A leucine lies partway along an extended loop of the target, with an arginine two positions away on either side, a greasy side chain in charged surroundings. The target is a DUF1893 domain-containing protein from an Armatimonadota bacterium, and the sequence used here may be just one domain of it.

Target sequence: MQSAVEPSDVELARAERERRKLRLAIVRDGQLLVTGERGGVADLLEALRRPEVDLAGASLSDRVVGRAAAMLARCAGIAAVQAGVLSEPAAEALAAGGIAYSAERRVPRILNRTGDDLCPLERLSLEQSDPQECRRAVEAFVAAMASRPPSSEPSV

Starting design, a helical minibinder of 80 residues: SEEEEEFEEFLRELFRAKKNSESKGLDPEDVFYLELVEFTKEELEELLEFVEERIDSLGEEAREFLEEIAELIREMLEQQ

Folding the sequences together gives this model.
Amino acid sequence: MQSAVEPSDVELARAERERRKLRLAIVRDGQLLVTGERGGVADLLEALRRPEVDLAGASLSDRVVGRAAAMLARCAGIAAVQAGVLSEPAAEALAAGGIAYSAERRVPRILNRTGDDLCPLERLSLEQSDPQECRRAVEAFVAAMASRPPSSEPSV
Amino acid sequence: SEEEEEFEEFLRELFRAKKNSESKGLDPEDVFYLELVEFTKEELEELLEFVEERIDSLGEEAREFLEEIAELIREMLEQQ
Repeated sequence: MQSAVEPSDVELARAERERRKLRLAIVRDGQLLVTGERGGVADLLEALRRPEVDLAGASLSDRVVGRAAAMLARCAGIAAVQAGVLSEPAAEALAAGGIAYSAERRVPRILNRTGDDLCPLERLSLEQSDPQECRRAVEAFVAAMASRPPSSEPSV
Repeated sequence: SEEEEEFEEFLRELFRAKKNSESKGLDPEDVFYLELVEFTKEELEELLEFVEERIDSLGEEAREFLEEIAELIREMLEQQ
């Protein structure tokens, strides 16, 4: 007998991200908790800082998941991740955290926009083995970037 | 047009990234995909059309680059 199968939270997160043309969506118990349009980890990090938002056990869909985002997902207690792009270091971090994951495309590393080196967040995250220490390093990096005069467009 | 100027600048910057990646022994397709994943499906279709209209108008190296971009966009559109 075939039964009706409700979409999982991670399937809902992907569907809502795509339907709304977002970079990030987080779902828990069928409810959309977080949306994000900014590149990098800005919106995920902001969500982690909000005490009224409980992300534990939630499912996350993001266009790009590098190791920094994966480590933040571990800090948040995320249970499942669907990625457009997933780096191998991110996959390793998610697996080490017991987080289920799938990706449309796997890459060895998240590169910077000039294509000749690692994305700064990917590089920074590789220096940190502990998720909470990685989160603190990412927070410091983002704060340092926010104190600079704004450039043209935000990027990964 | 303004959209065409934005595509030209994007492709020019991406071509520089290709050369930079190659000089470091990295796979330039990794940076291509990372930049293209930021596009909506409609934008990818528009960029593909833009590229295909121009693929035979430049020197051999630029043509090869545009062929690589077009192929990658087609693969991405097939996944969706």

Every structure and outcome below comes from a prediction of the interface and its quality, and none has been tested by experiment.

That leucine is the target's L111, in a loop running from P108 to D117. In the starting design, the binder's first helix lies along the end of this loop, with A17, N20, S21 and K24 facing the target's T114, G115 and D116. The binder's L26 follows, resting against L111 and D116. Its second helix covers the target's V64, V85, V107 and I110, with binder L34 in the middle, while binder E29, E35 and E38 form salt bridges with the target's R105, R113 and R23, respectively. All mutations are in the binder, and each trial is compared with the baseline, the best design up to that point.

Trial 1 combines S21->T, L34->I and F39->W, and predicted binding is reduced. Threonine preserves the hydrogen bond to the backbone of the target's G115, and tryptophan gives up only a faint contact with the target's R63. The clearest change is at position 34, where isoleucine keeps the target's V85 and I110 but loses V64 and L111. Branching close to the backbone may limit its reach, although the three mutations cannot be judged separately.

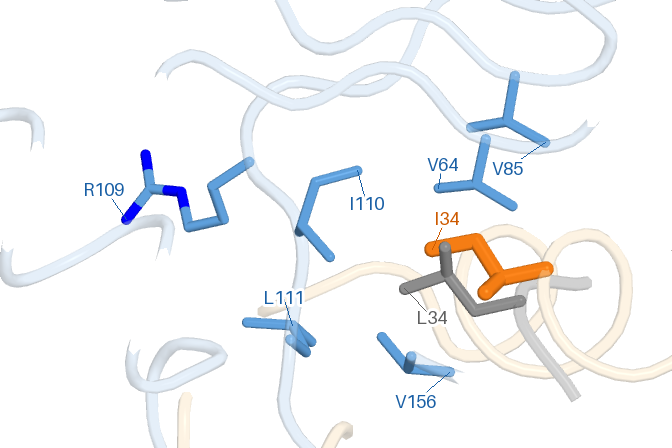
L34->I beside the target's V64, V85, I110 and L111, with the old side chain in gray, the new one in orange and target residues in blue. Dashes in these pictures mark polar contacts in a single prediction; the text goes by what most predictions agree on, which may be fewer bonds.

Trial 2 makes the single mutation D30->T, which is strongly favored by the calculation. Aspartate touched only the target's V107, whereas threonine bridges V107 and L111. A neutral side chain with a methyl group probably suits this nonpolar spot better than a carboxylate, which is costly to shield from water. Nearby, binder L26 gains the target's D117 and binder D27 gains P108, while the salt bridge from binder E29 to R105 disappears. This design becomes the baseline.

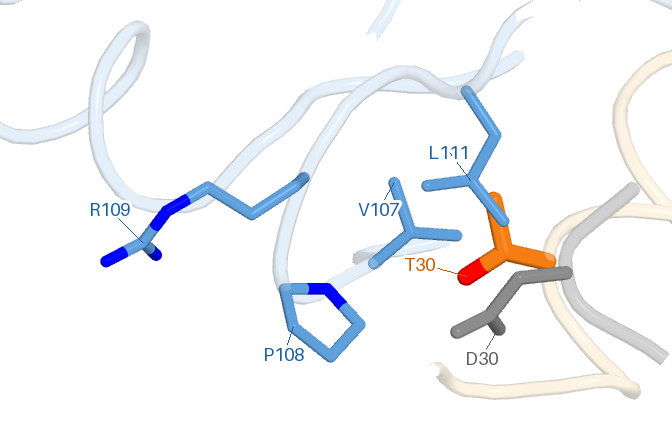
D30->T with the target's V107, P108, R109 and L111.

In trial 3, N20->H, K24->E and L34->N go in together, and the modelled interaction gets much weaker. No reliable pose emerges, so only the old contacts offer clues. Binder N20 hydrogen-bonded to the backbone of the target's T114, K24 lay against the acidic D116, where glutamate could be repelled, and L34 filled a hydrophobic patch that a short amide may cover poorly. Any of these could be responsible.

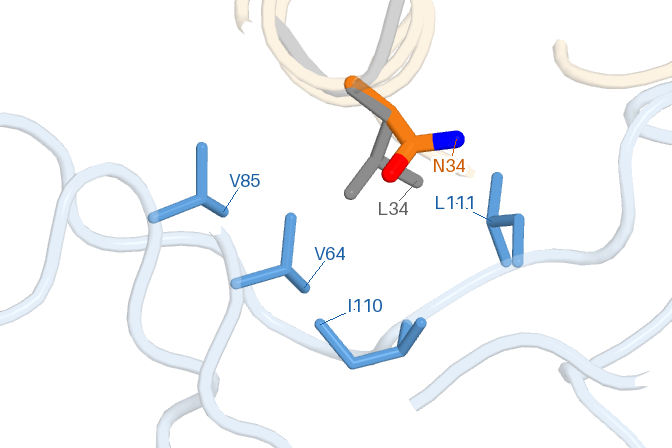
L34->N, overlaid on the earlier design's pose, with the target's V64, V85, I110 and L111.

With Y33->R alone in trial 4, predicted binding is sharply reduced. The tyrosine lay against the target's R105 and V107. Arginine loses V107 and brings its positive charge close to that of R105, so repulsion is a likely cause. The effect spreads, as binder N20, S21 and L26 each lose some of their hold on the target's loop.

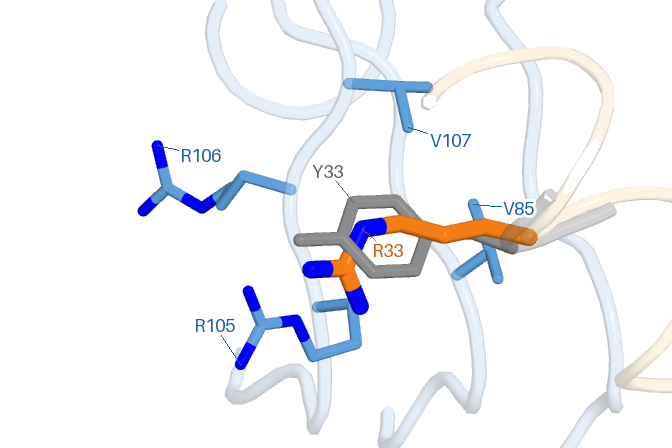
Y33->R near the target's V85, R105 and V107.

Trial 5 introduces L34->M, L72->I and Q79->E, leaving predicted binding essentially unchanged. Methionine retains the target's I110 and L111 but lets go of V64 and V85. In the binder's fourth helix, I72 makes no lasting contact, while E79 forms a salt bridge with the target's R105. Gains and losses may cancel, or these contacts may matter little. The baseline is kept.

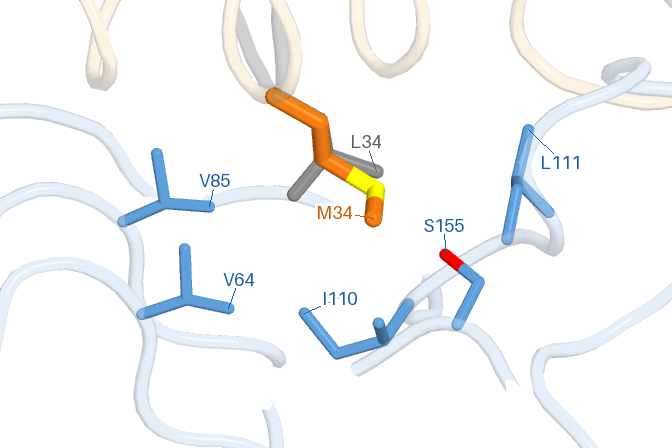
L34->M among the target's V64, V85, I110 and L111.

Trial 6, with L34->I, E35->D and M76->R, is disfavored by the calculation. Isoleucine now touches only the target's I110, the shorter acid at 35 loses a marginal contact with R113, and a new salt bridge from binder R76 to the target's E104 does not make up the difference. Both isoleucine variants lose L111, which methionine kept, suggesting that this contact matters, though each carries other mutations.

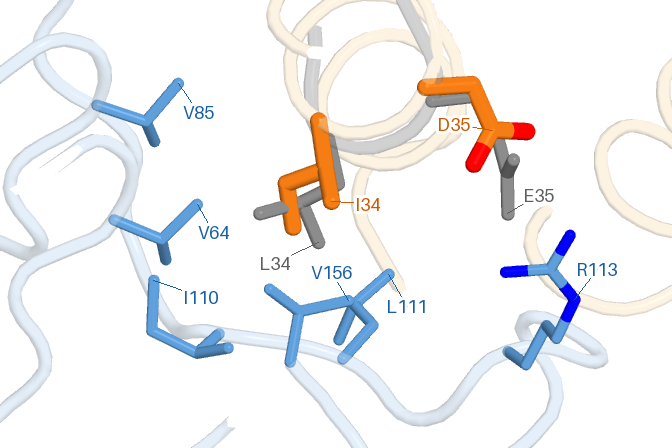
L34->I and E35->D with the target's V64, V85, I110, L111 and R113.

Trial 7 pairs N20->Q with E38->T. The modelled interaction gets far weaker, and the binder cannot be placed with confidence. Glutamine keeps the amide but adds a carbon, which could misalign the hydrogen bond to the backbone of the target's T114. Threonine is short and neutral, whereas binder E38 reached out to form salt bridges with the target's R23 and R63. The two effects cannot be separated.

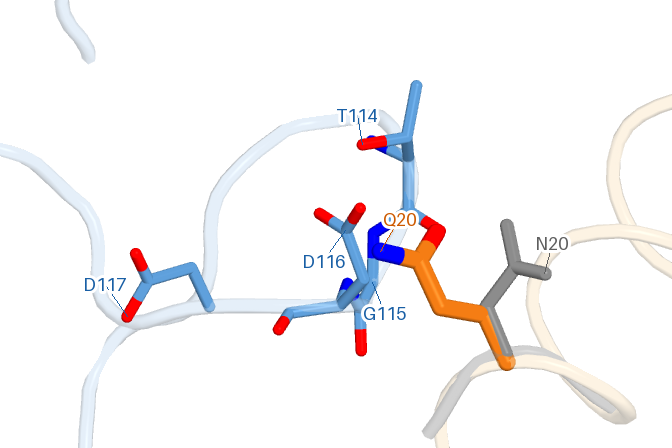
N20->Q, superimposed on the earlier design's pose, beside the target's T114, G115 and D116.

In trial 8, V37->Y is strongly disfavored by the calculation. The valine nestled against the target's R63 and V85, and with tyrosine there is no dependable pose. Since nothing else changes, the loss belongs to this position, and the simplest inference is that a large aromatic ring does not fit.

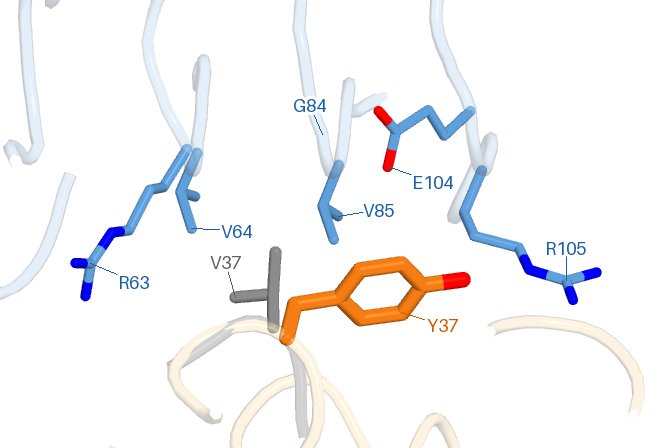
V37->Y, placed on the earlier design's pose, with the target's R63, V64, G84 and V85.

Trial 9 brings N20->F, M76->D and Q79->D, and predicted binding is greatly reduced, with no trustworthy pose. Binder M76 and Q79 only grazed the target, while N20 made a hydrogen bond to the target's T114 that a phenylalanine side chain cannot make. That points toward position 20, but aspartate is a poor helix former and could also unsettle the binder's fourth helix.

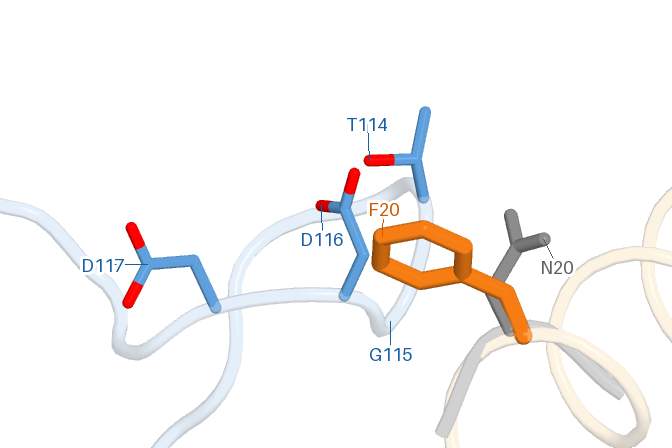
N20->F, shown on the earlier design's pose, beside the target's T114, G115 and D116.

After S21->K, L26->N and E75->Q in trial 10, the modelled interaction gets much weaker. The binder has no well-defined placement, and all three positions had contacts to lose. Binder S21 sat close to the target's G115, where lysine may be too long, L26 covered the target's L111, D116 and D117, and E75 paired with the target's R105. Blame cannot be assigned to just one.

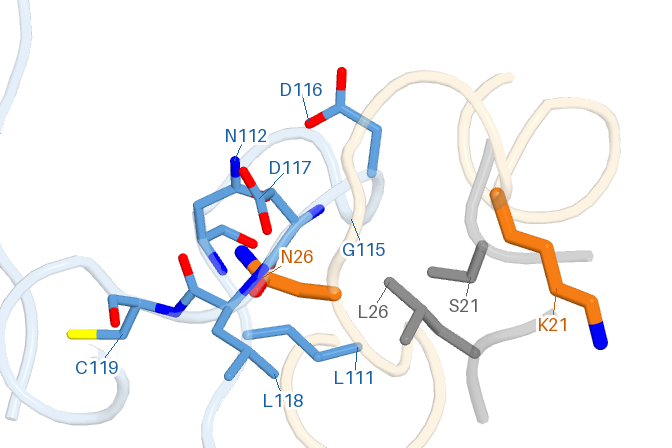
L26->N and S21->K, laid over the earlier design's pose, with the target's L111, G115, D116 and D117.

Trial 11 makes D27->S and E35->L, and predicted binding is markedly reduced. Serine loses the contact with the target's P108, while leucine settles against R113, which the glutamate only brushed. These local changes hardly explain so large a drop. More telling, perhaps, is that binder N20, S21 and L26 lose the same contacts with the target's loop as in trial 4.

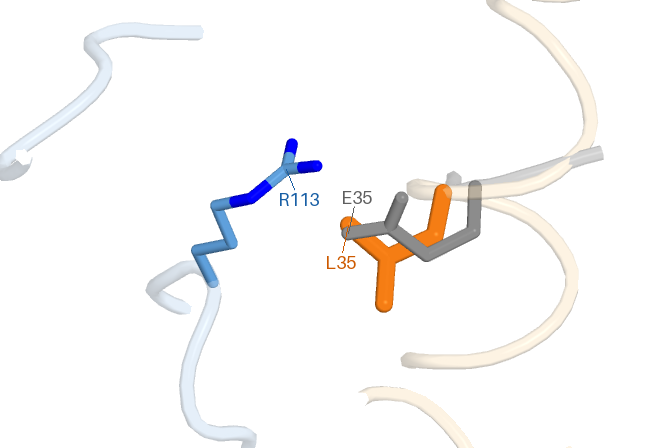
E35->L next to the target's R113.

Trial 12 changes one residue, L26->G, and the calculation strongly disfavors it, finding no convincing pose. Glycine removes the whole side chain that lay across the target's L111, D116 and D117, and it also makes the binder's connecting loop more flexible. The leucine probably supplies both contact surface and local shape.

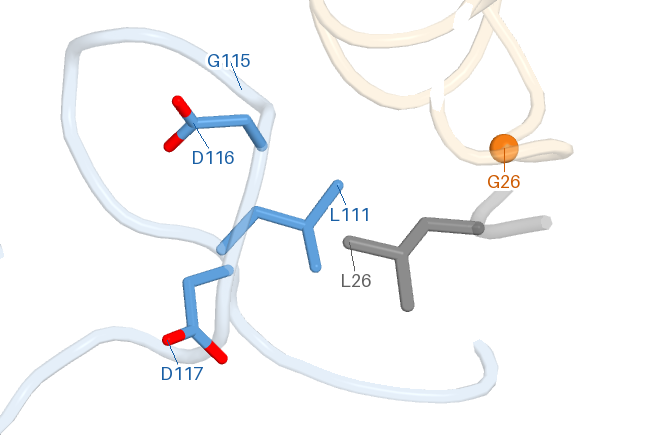
L26->G, overlaid on the earlier design's pose, with the target's L111, G115, D116 and D117.

In trial 13, T30->D comes with E38->D, and the modelled interaction gets far weaker. The restored aspartate at 30 forms a salt bridge with the target's R105 but abandons L111, and the shorter acid at 38 keeps the target's R23 while losing R63. Given trial 2, reversing position 30 could account for much of the loss. Extra salt bridges do not guarantee a better predicted interface.

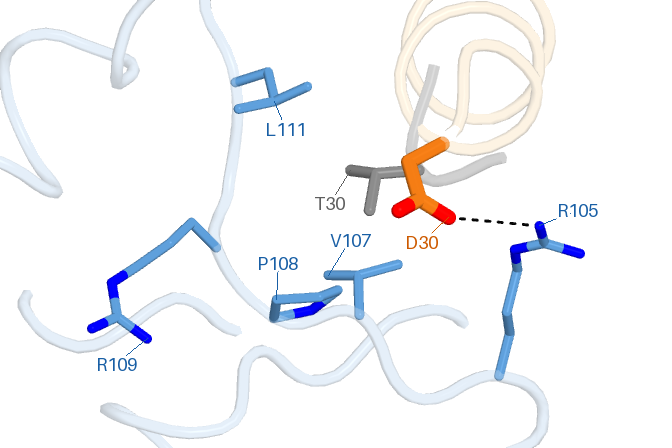
T30->D with the target's R105, V107, P108 and L111.

Trial 14 combines D27->R and E38->Q, and predicted binding is heavily reduced. No credible pose is found. Binder D27 lay against the target's P108, and arginine there would bring positive charge toward a loop that already carries arginines. Glutamine at 38 keeps its length but cannot form salt bridges with the target's R23 and R63. Either mutation might be the cause.

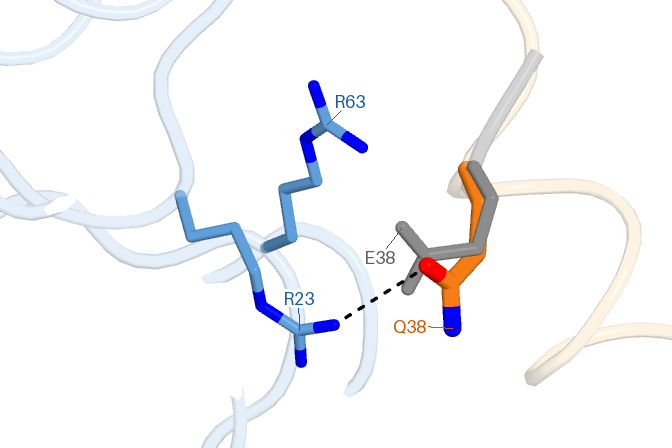
E38->Q, set on the earlier design's pose, facing the target's R23 and R63.

With S21->A and T40->D in trial 15, predicted binding is improved. Alanine gives up the serine's side-chain hydrogen bond to the target's G115, but the bond between the two backbones survives, so the hydroxyl appears dispensable. Binder D40 turns a glancing contact with the target's K21 into a salt bridge. The gain could come from that pairing, from alanine's preference for helices, or both, and both mutations enter the baseline.

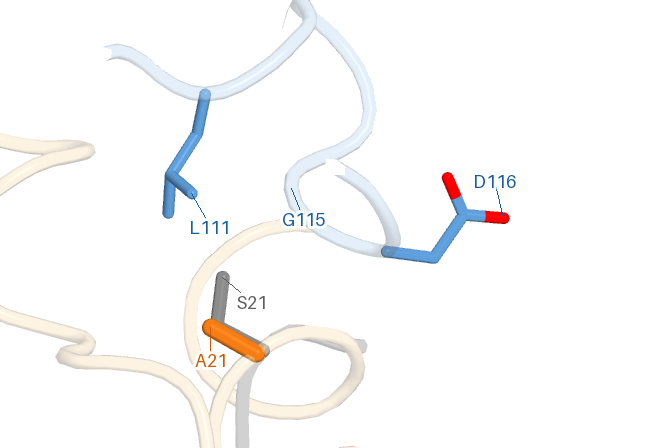
S21->A beside the target's L111, G115 and D116.

Trial 16 introduces Y33->L, L34->Q and E38->L, and the modelled interaction gets stronger. Binder L33 stays against the target's R105. Q34 gives up the target's V64 and V85, keeps I110 and adds a hydrogen bond to the backbone of L111. L38 replaces salt bridges with nonpolar contact to the target's R23 and R63, a reminder that arginine has a hydrocarbon stem as well as a charge. Binder V31 also gains the target's L111, and V37 gains G84 and a backbone hydrogen bond to R63. The three mutations share the credit and are all carried forward.

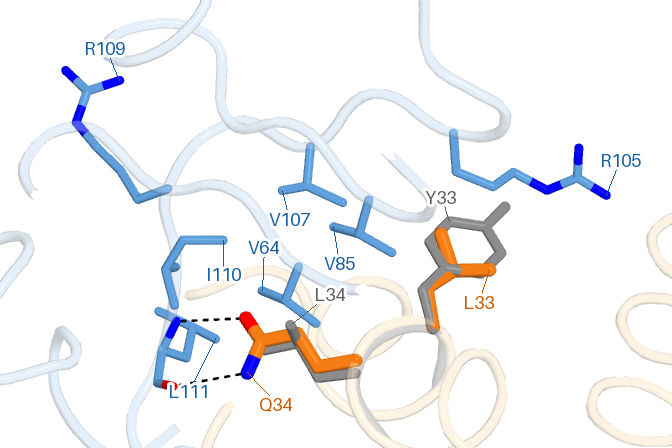
L34->Q and Y33->L with the target's V64, V85, R105, V107, I110 and L111.

Trial 17, with Q34->R, M76->R and Q79->M, is strongly disfavored by the calculation. Arginine at 34 keeps both the contact with the target's I110 and the hydrogen bond to L111, while binder R76 and M79 engage the target's E104. The contacts do not explain the result. Added positive charge facing an arginine-rich surface is one possibility.

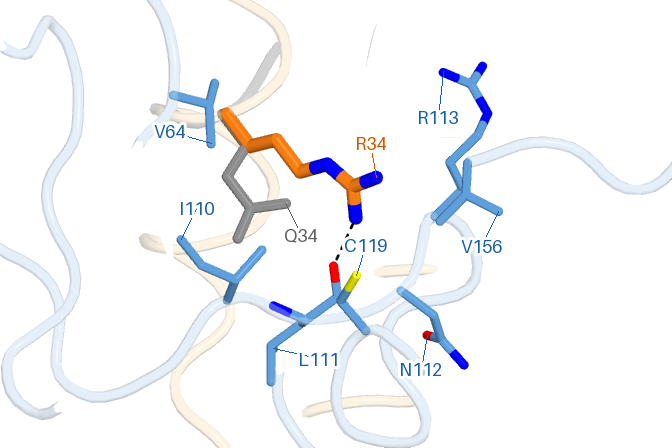
Q34->R with the target's V64, I110, L111 and R113.

In trial 18, Q34->M and V37->D leave predicted binding greatly reduced. Methionine touches the target's I110 and V156 but loses the hydrogen bond to L111. Aspartate forms salt bridges with the target's R23 and R63, at the cost of the contacts with G84 and V85 and the backbone hydrogen bond to R63. Methionine was tolerated in trial 5, which casts suspicion on the aspartate, although the baseline has changed since then.

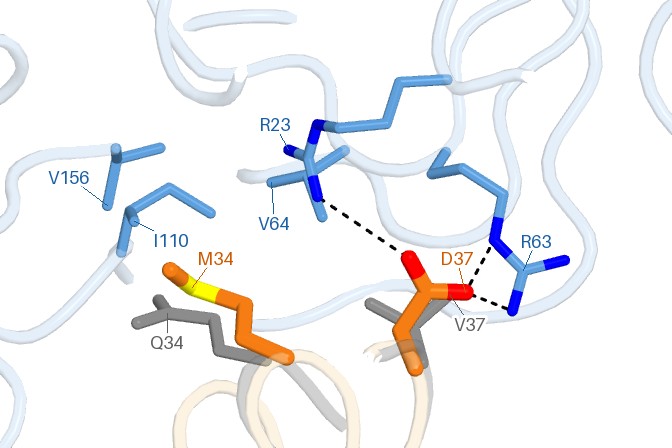
V37->D and Q34->M, with the old binder laid onto the new pose, near the target's R23, R63, V64, I110 and V156.

The best design overall is the one from trial 16, carrying S21->A, D30->T, Y33->L, L34->Q, E38->L and T40->D. Its interface is modelled with confidence, and its predicted binding is much improved over the start.

Final design: SEEEEEFEEFLRELFRAKKNAESKGLDPETVFLQELVLFDKEELEELLEFVEERIDSLGEEAREFLEEIAELIREMLEQQ

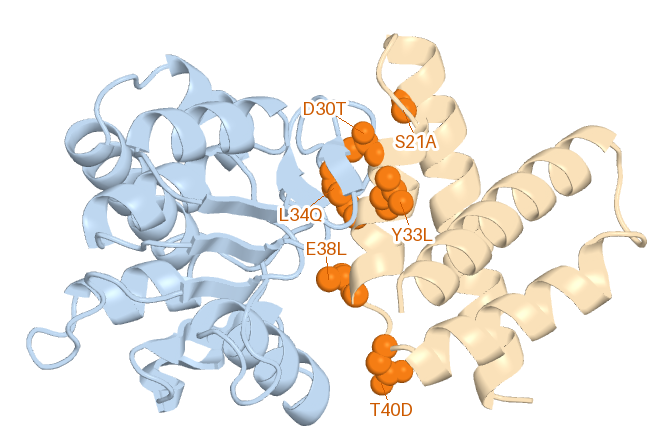
The whole final complex, with the target in pale blue, the binder in pale orange and the side chains that differ from the start as orange spheres.

The predictions favor a binder that gathers around the target's L111 and follows the backbone of its loop. Single mutations give the firmest lessons: keep leucine at binder position 26, prefer threonine to aspartate at 30, keep a compact hydrophobic residue such as valine at 37, and avoid arginine at 33, where tyrosine or leucine can rest against the target's R105.

The other preferences are inferred from combined mutations. The calculation favors asparagine at binder position 20 for the backbone of the target's T114, a small residue at 21 beside G115, and a side chain at 34 that reaches both I110 and L111, as glutamine and leucine do. At 38, leucine or glutamate can span the target's R23 and R63, and an acid at 40 can meet the target's K21. The predictions argue against adding arginines opposite this basic surface, and against giving up close nonpolar contacts or backbone hydrogen bonds merely to gain a salt bridge.